# A helical minibinder against a phage tail fiber assembly protein

A threonine on an exposed strand stands out at this site, with several binder side chains gathered around it. It belongs to the target, a tail fiber assembly protein from unclassified Caudoviricetes, which faces an 83-residue minibinder. All structures and binding effects described here are computed, not measured.

Target sequence: MAITCTWSVSDMQHTDATGGVFLVYWSCVAASDGTPSYTATEGGKLRCEPDPSAPGYIAYADLTEADVLGWVYNSLIEGDETAAEAKARVEADRTAKVQGQIDRAATTASGVPWSTDPEIVGPVE

Starting binder: NDDDDVELSEEIRRNARRLRKFFKGLGLKARTVRSILRKMRKAKSKKKIRRAVHKVFRRLGTDPDEIDNIINILFDQFFDDLQ

Backbone model:
Amino acid sequence: MAITCTWSVSDMQHTDATGGVFLVYWSCVAASDGTPSYTATEGGKLRCEPDPSAPGYIAYADLTEADVLGWVYNSLIEGDETAAEAKARVEADRTAKVQGQIDRAATTASGVPWSTDPEIVGPVE
Amino acid sequence: NDDDDVELSEEIRRNARRLRKFFKGLGLKARTVRSILRKMRKAKSKKKIRRAVHKVFRRLGTDPDEIDNIINILFDQFFDDLQ
């Protein structure tokens, strides 16, 4: 099974007068391919202090999801990491959680011997 | 708290688009997202919202630890002032 991590920004809040973003809602979802698909999610809120006079400020209309995710990766830095290393660490942690679910599914079962009802695992389309 | 129940229902209605994006990002089908949102809007407390969301994911077969994790993220992102 392949496991893919997908980062997204579901919403942001900005000050009307300046366009300055002060709140970002983000997630990272690791998911296995196939059926069932196993998932492990990370997510949060990023509080920003926008400064329209700062060098490198990006106007609200010019922001891309990639720009905003860059802020998220920077906010996740622990210790001496780079932002890219923090991103990779979160992806690795979520991927390991999905792999754990795959491994348990391959080696365990549930149910009782006096019933023939099938067990349903994983997400349903 | 009865005032929290009214504020809670209105908060869910105001945030329906964001909630839909959140659940779709988890890979849920549109009809499942509609079902979750309907159940959340009918819940009268934070505890009932948690239970309703938990039951939907449990029926889908989502890992119990992931269900708890999803619910914590949901409440952090959408119900911060109701913690």
């Amino acid at each position: 099974m392949a496991i893919t991590c997908t980062w997204s920004v579901s919403d942001m809040q900005h000050t009307d007068a300046t366009g300055g973003v002060f709140l970002v809602y983000w997630s990272c979802v690791a998911a296995s391919d196939g059926t069932p698909s196993y998932t492990a999610t990370e997510g949060g809120k990023l509080r920003c202090e926008p400064d329209p006079s700062a060098p490198g400020y990006i106007a609200y209309a010019d922001l891309t999801e990639a720009d905003v995710l860059g802020w998220v990766y920077n906010s996740l830095i622990e210790g001496d990491e780079t932002a890219a290393e923090a991103k990779a660490r979160v992806e690795a942690d979520r991927t390991a959680k999905v792999q754990g679910q795959i491994d348990r599914a391959a080696t365990t079962a549930s149910g009782v011997p006096w019933s023939t009802d099938p067990e349903i695992v994983g997400p349903v389309e | 708290n009865d005032d929290d129940d009214v504020e809670l229902s209105e908060e869910i209605r105001r945030n329906a688009r964001r909630l839909r994006k959140f659940f779709k990002g988890l890979g849920l089908k549109a009809r499942t997202v509609r079902s979750i949102l309907r159940k959340m809007r009918k819940a009268k407390s934070k505890k009932k919202i948690r239970r309703a969301v938990h039951k939907v994911f449990r029926r889908l077969g989502t890992d119990p630890d992931e269900i708890d994790n999803i619910i914590n993220i949901l409440f952090d992102q959408f119900f911060d002032d109701l913690q």

Each step makes one mutation in the best design so far.

## Helix 4 along the target's strands

We begin with E66Q in binder helix 4. The glutamate lies against target T39, A40 and T41, and hydrogen-bonds to both the backbone and side chain of T41. The variant is predicted to be far less able to bind the target. No reliable pose emerges, suggesting that a neutral amide cannot stand in for the carboxylate.

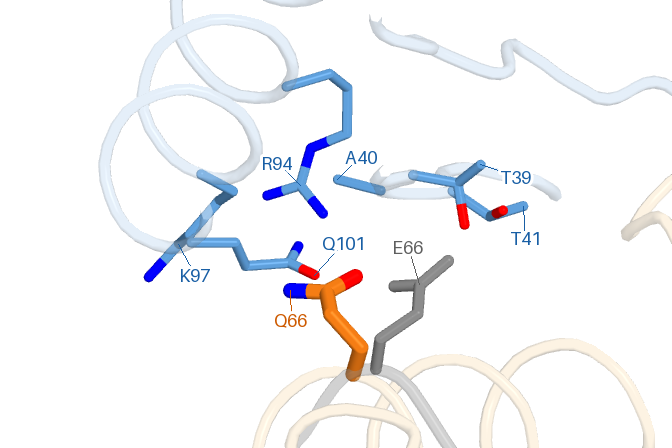
E66Q near target T39, A40 and T41, with the old side chain gray, the new one orange and target residues blue. Here and below, any dashes link polar atoms that lie close in one sampled model; the text goes by what most predictions agree on, which may be fewer bonds.

E66D shortens that same T41-bonding side chain while keeping its charge. For predicted binding, it is strongly detrimental. The placement is again uncertain, so charge alone seems insufficient and reach probably matters too.

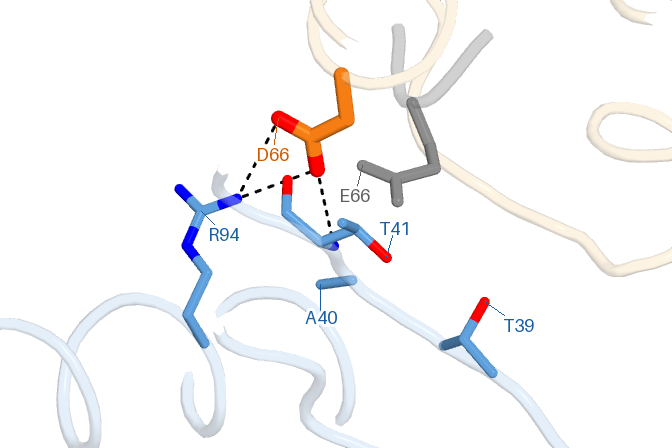
E66D beside target T39, A40, T41 and R94.

Further along the helix, Q77E replaces a glutamine that touches target Y25 and hydrogen-bonds to the backbones of W26 and G44. Here the mutation lowers modelled binding. Glutamate keeps the Y25 and G44 contacts but loses the bond to W26. It cannot donate a hydrogen bond, and its charge may be costly in this sheltered spot.

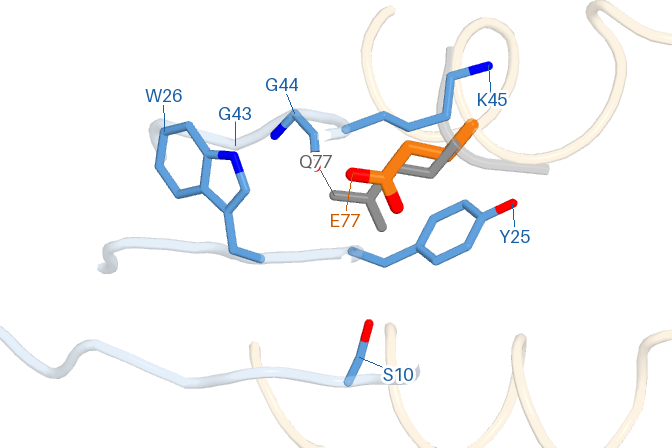
Q77E among target Y25, W26 and G44.

## Helix 1 across the sheet

R18D reverses the charge of a binder arginine that rests on target D11 and Y25 and forms a salt bridge with D11. With aspartate in place, the binder is expected to bind much worse. It has no dependable pose, plausibly because an attraction to D11 has become a repulsion.

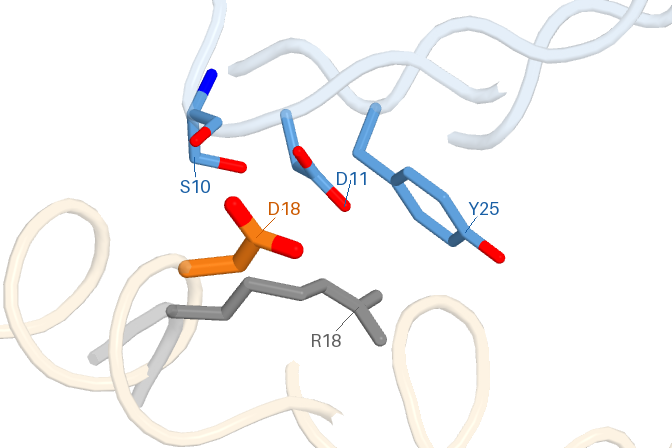
R18D facing target S10, D11 and Y25.

L26E puts an acid where a binder leucine leans on target T41. It sharply weakens computed binding. The complex is poorly defined, and the likely cost is trading a nonpolar contact for a charge that prefers water.

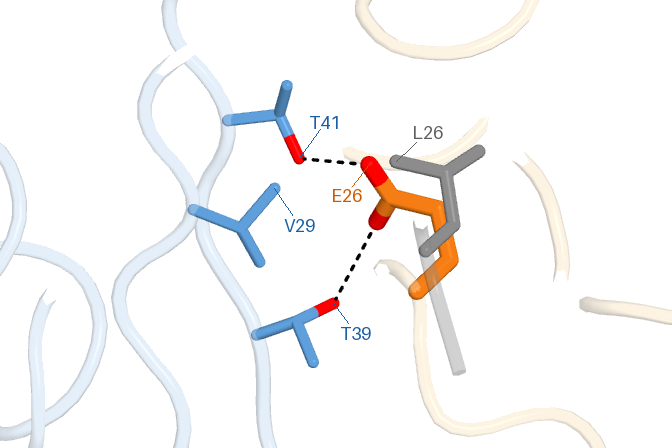
L26E near target V29, T39 and T41.

## Helix 4 and the loops

D76P changes a binder residue whose backbone hydrogen-bonds to target K45. The variant is predicted to be less able to bind. Its contacts cannot be assigned with confidence, but proline probably distorts the helical backbone that makes this bond.

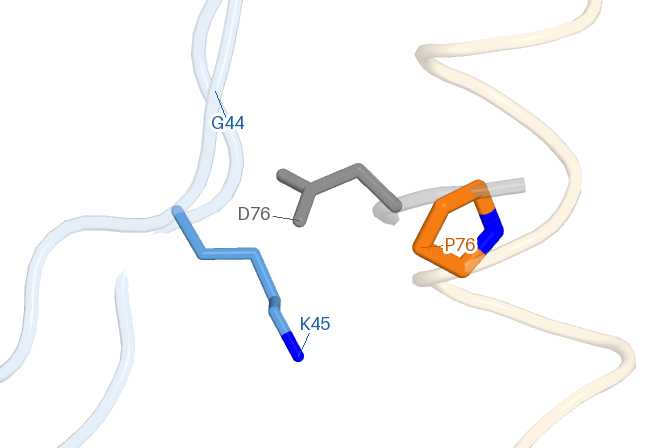
D76P alongside target G44 and K45.

K29N shortens a binder loop lysine that touches E125, the target's last residue. As far as modelled binding goes, it is neutral. Asparagine makes no lasting target contact, so the E125 interaction looks dispensable. The lysine stays.

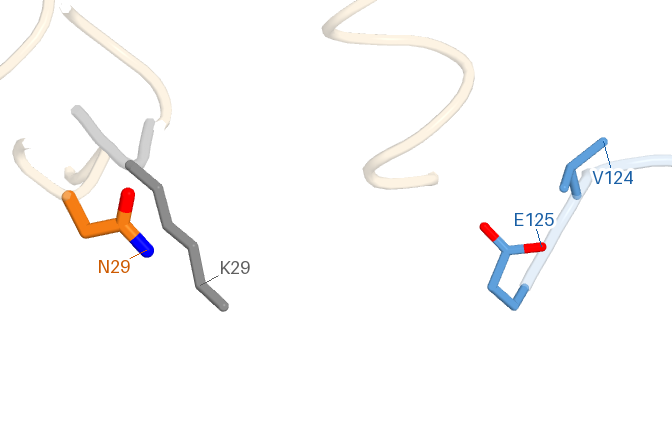
K29N near target V124 and E125.

Back in helix 4, E66S swaps the glutamate bonded to target T41 for a small hydroxyl side chain. Here predicted binding falls steeply, and no convincing pose remains. Taken with glutamine and aspartate, serine suggests that this position needs both length and a carboxylate.

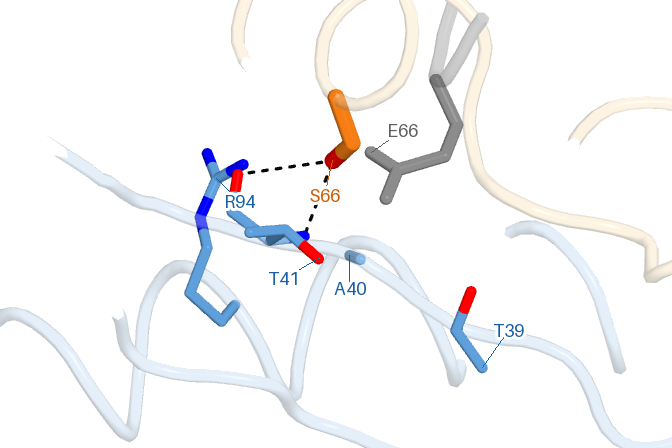
E66S beside target T39, A40, T41 and R94.

T62V removes the hydroxyl from a binder loop residue that only grazes target G122. With valine there, the binder is expected to bind about the same. Valine just brushes target T39, so neither side chain seems to contribute much, and the mutation is not kept.

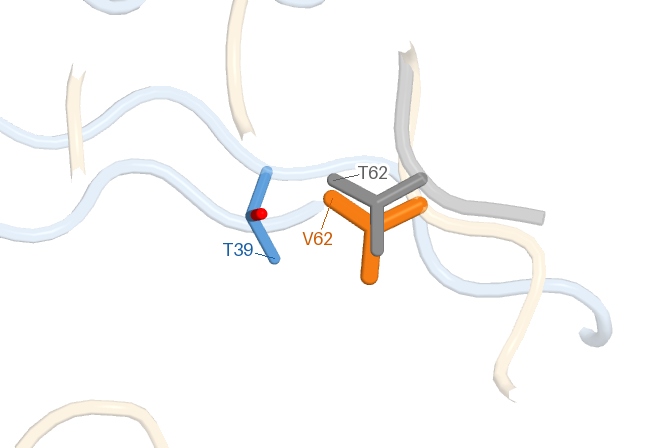
T62V near target T39.

## The packing around target T41

L26F enlarges the binder leucine resting on target T41. It greatly weakens predicted binding, leaving no trustworthy pose. Since glutamate also fares badly, the position probably needs leucine's shape as well as its nonpolar character.

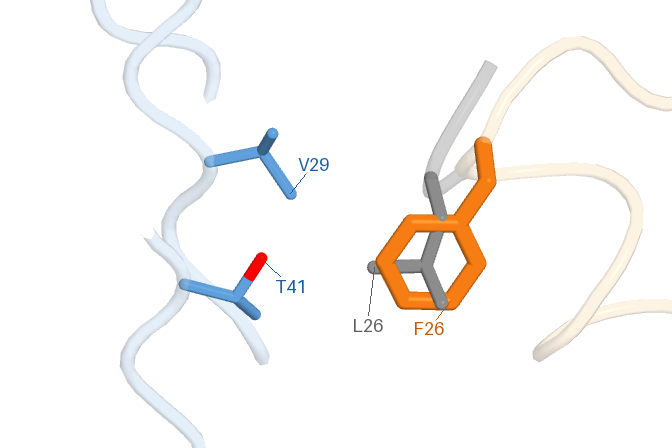
L26F beside target V29 and T41.

I73M replaces a binder isoleucine lying along target T41, E42 and G43. The modelled variant is less able to bind. Its position on the target is unresolved; flexible methionine may fit this shallow surface less well than a compact, branched side chain.

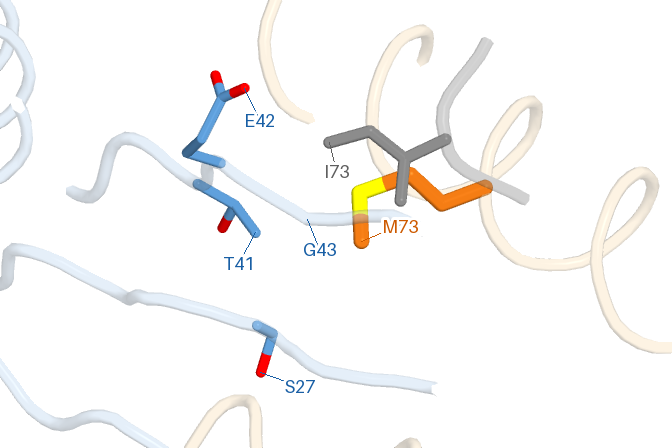
I73M over target T41, E42 and G43.

I70Y introduces a large ring where a binder isoleucine scarcely reaches target T41. For computed binding, this is detrimental. Tyrosine does press against T41, but the binder shifts. Its E66 gains a salt bridge to target R94 and contact with K97, and its N69 hydrogen-bonds to target E42. Meanwhile binder R18 loses its packing and salt bridge with target D11, and binder K21 leaves target S10. Those helix 1 losses appear to outweigh the gains, and the starting sequence remains the best design so far.

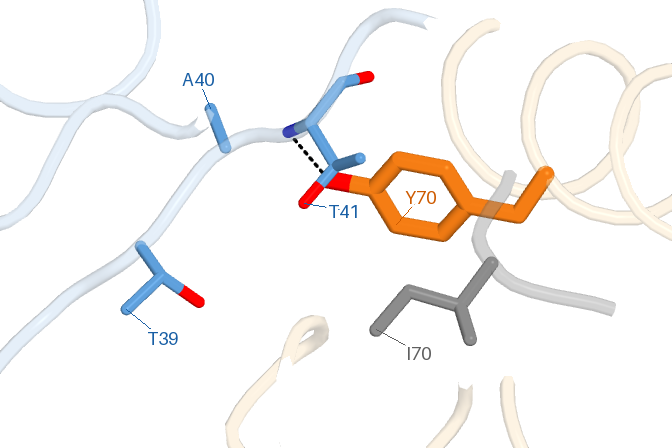
I70Y beside target T39, A40 and T41.

## The surface around target S10 and Y25

R18H exchanges the binder arginine that touches target Y25 and pairs with D11 for a compact ring. Here predicted binding rises greatly, and the mutation is carried forward. Histidine gives up the salt bridge but still contacts D11 and Y25, adding packing and a hydrogen bond with target S10. A close polar fit seems worth more than positive charge, while aspartate's negative charge is probably unwelcome.

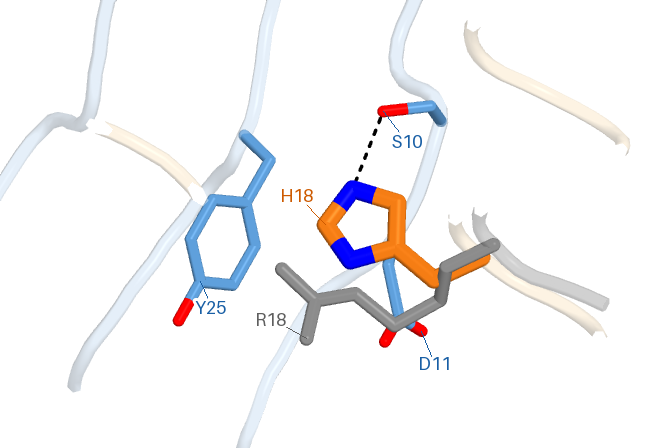
R18H facing target S10, D11 and Y25.

On that background, G25A adds a methyl group to a helix 1 glycine that lightly touches target V29. With alanine in place, the binder is expected to bind better, and this becomes the best design so far. Alanine only skims target S8, S27 and V29, so contacts explain little. It may help by steadying the helix.

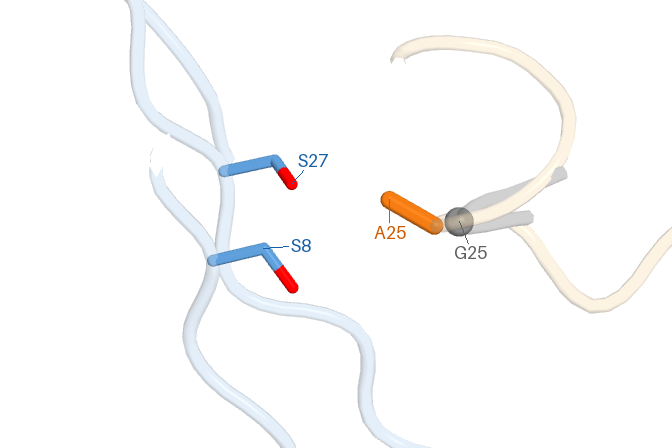
G25A near target S8 and S27.

K21G removes the binder side chain lying against target S10. It weakens modelled binding and is dropped. Glycine hardly reaches S10, and binder H18 loses both its hydrogen bond and its packing there. Lysine may help seat the histidine, or glycine may loosen the helix.

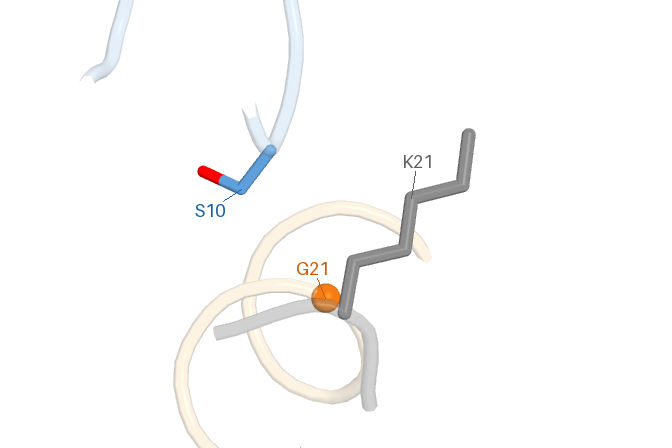
K21G opposite target S10.

Q77F puts an aromatic ring in place of the binder glutamine that touches target Y25 and bonds to the W26 and G44 backbones. The variant is predicted to be better able to bind, and it is kept. Both hydrogen bonds go, but phenylalanine spreads over target Y25, G43, G44 and K45, and binder D76 gains a salt bridge to K45. Broader packing probably repays the lost bonds, a compensation that glutamate does not offer.

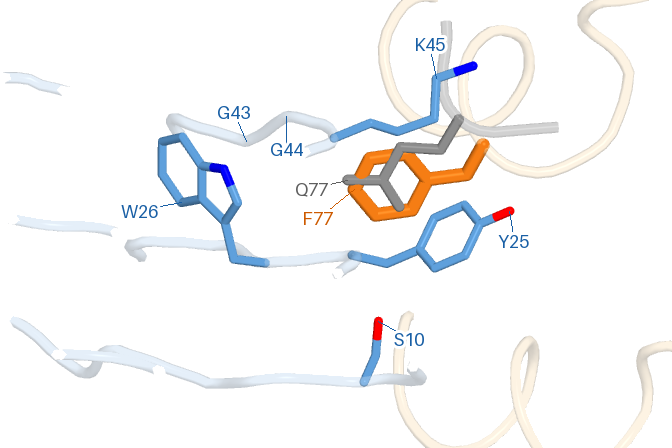
Q77F among target Y25, G43, G44 and K45.

## The interface as a whole

The best design overall carries R18H, G25A and Q77F. It has a confidently modelled interface and is predicted to bind far better than the starting binder.

Final binder: NDDDDVELSEEIRRNARHLRKFFKALGLKARTVRSILRKMRKAKSKKKIRRAVHKVFRRLGTDPDEIDNIINILFDFFFDDLQ

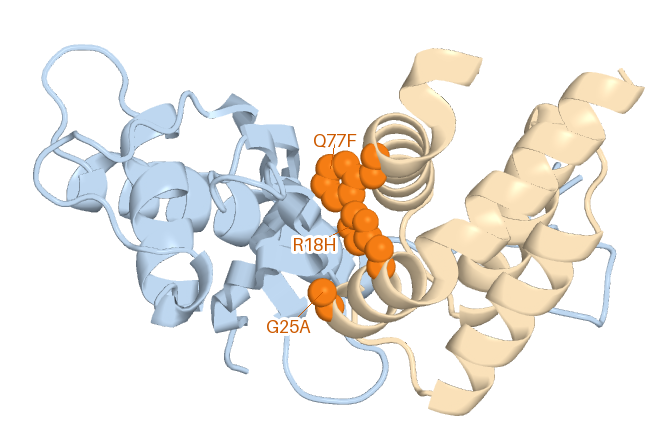
The final complex, with the target pale blue, the binder pale orange and the side chains changed by R18H, G25A and Q77F as orange spheres.

The predictions favor a binder that holds the target's T39 to K45 strand with helix 4 while keeping helix 1 seated on target S10, D11 and Y25. Around target T41, they favor a full-length glutamate at binder position 66, with branched aliphatic side chains at 26 and 73. Near target S10 and Y25, they prefer histidine at binder position 18, lysine at 21, alanine over glycine at 25, and phenylalanine at 77.

Binder N69 adds a hydrogen bond to the target's T41 backbone, and binder acids meet target bases at either end: D63 with R104, and D76 and D80 with K45. No step isolates the worth of those particular bonds. Binder loop positions 29 and 62 tolerate the substitutions tried.

The predictions argue against acids at binder positions 18, 26 and 77, against shortening or neutralizing E66, and against proline at 76 or glycine at 21. They also discourage methionine at 73 and aromatic bulk at 26 or 70, around target T41.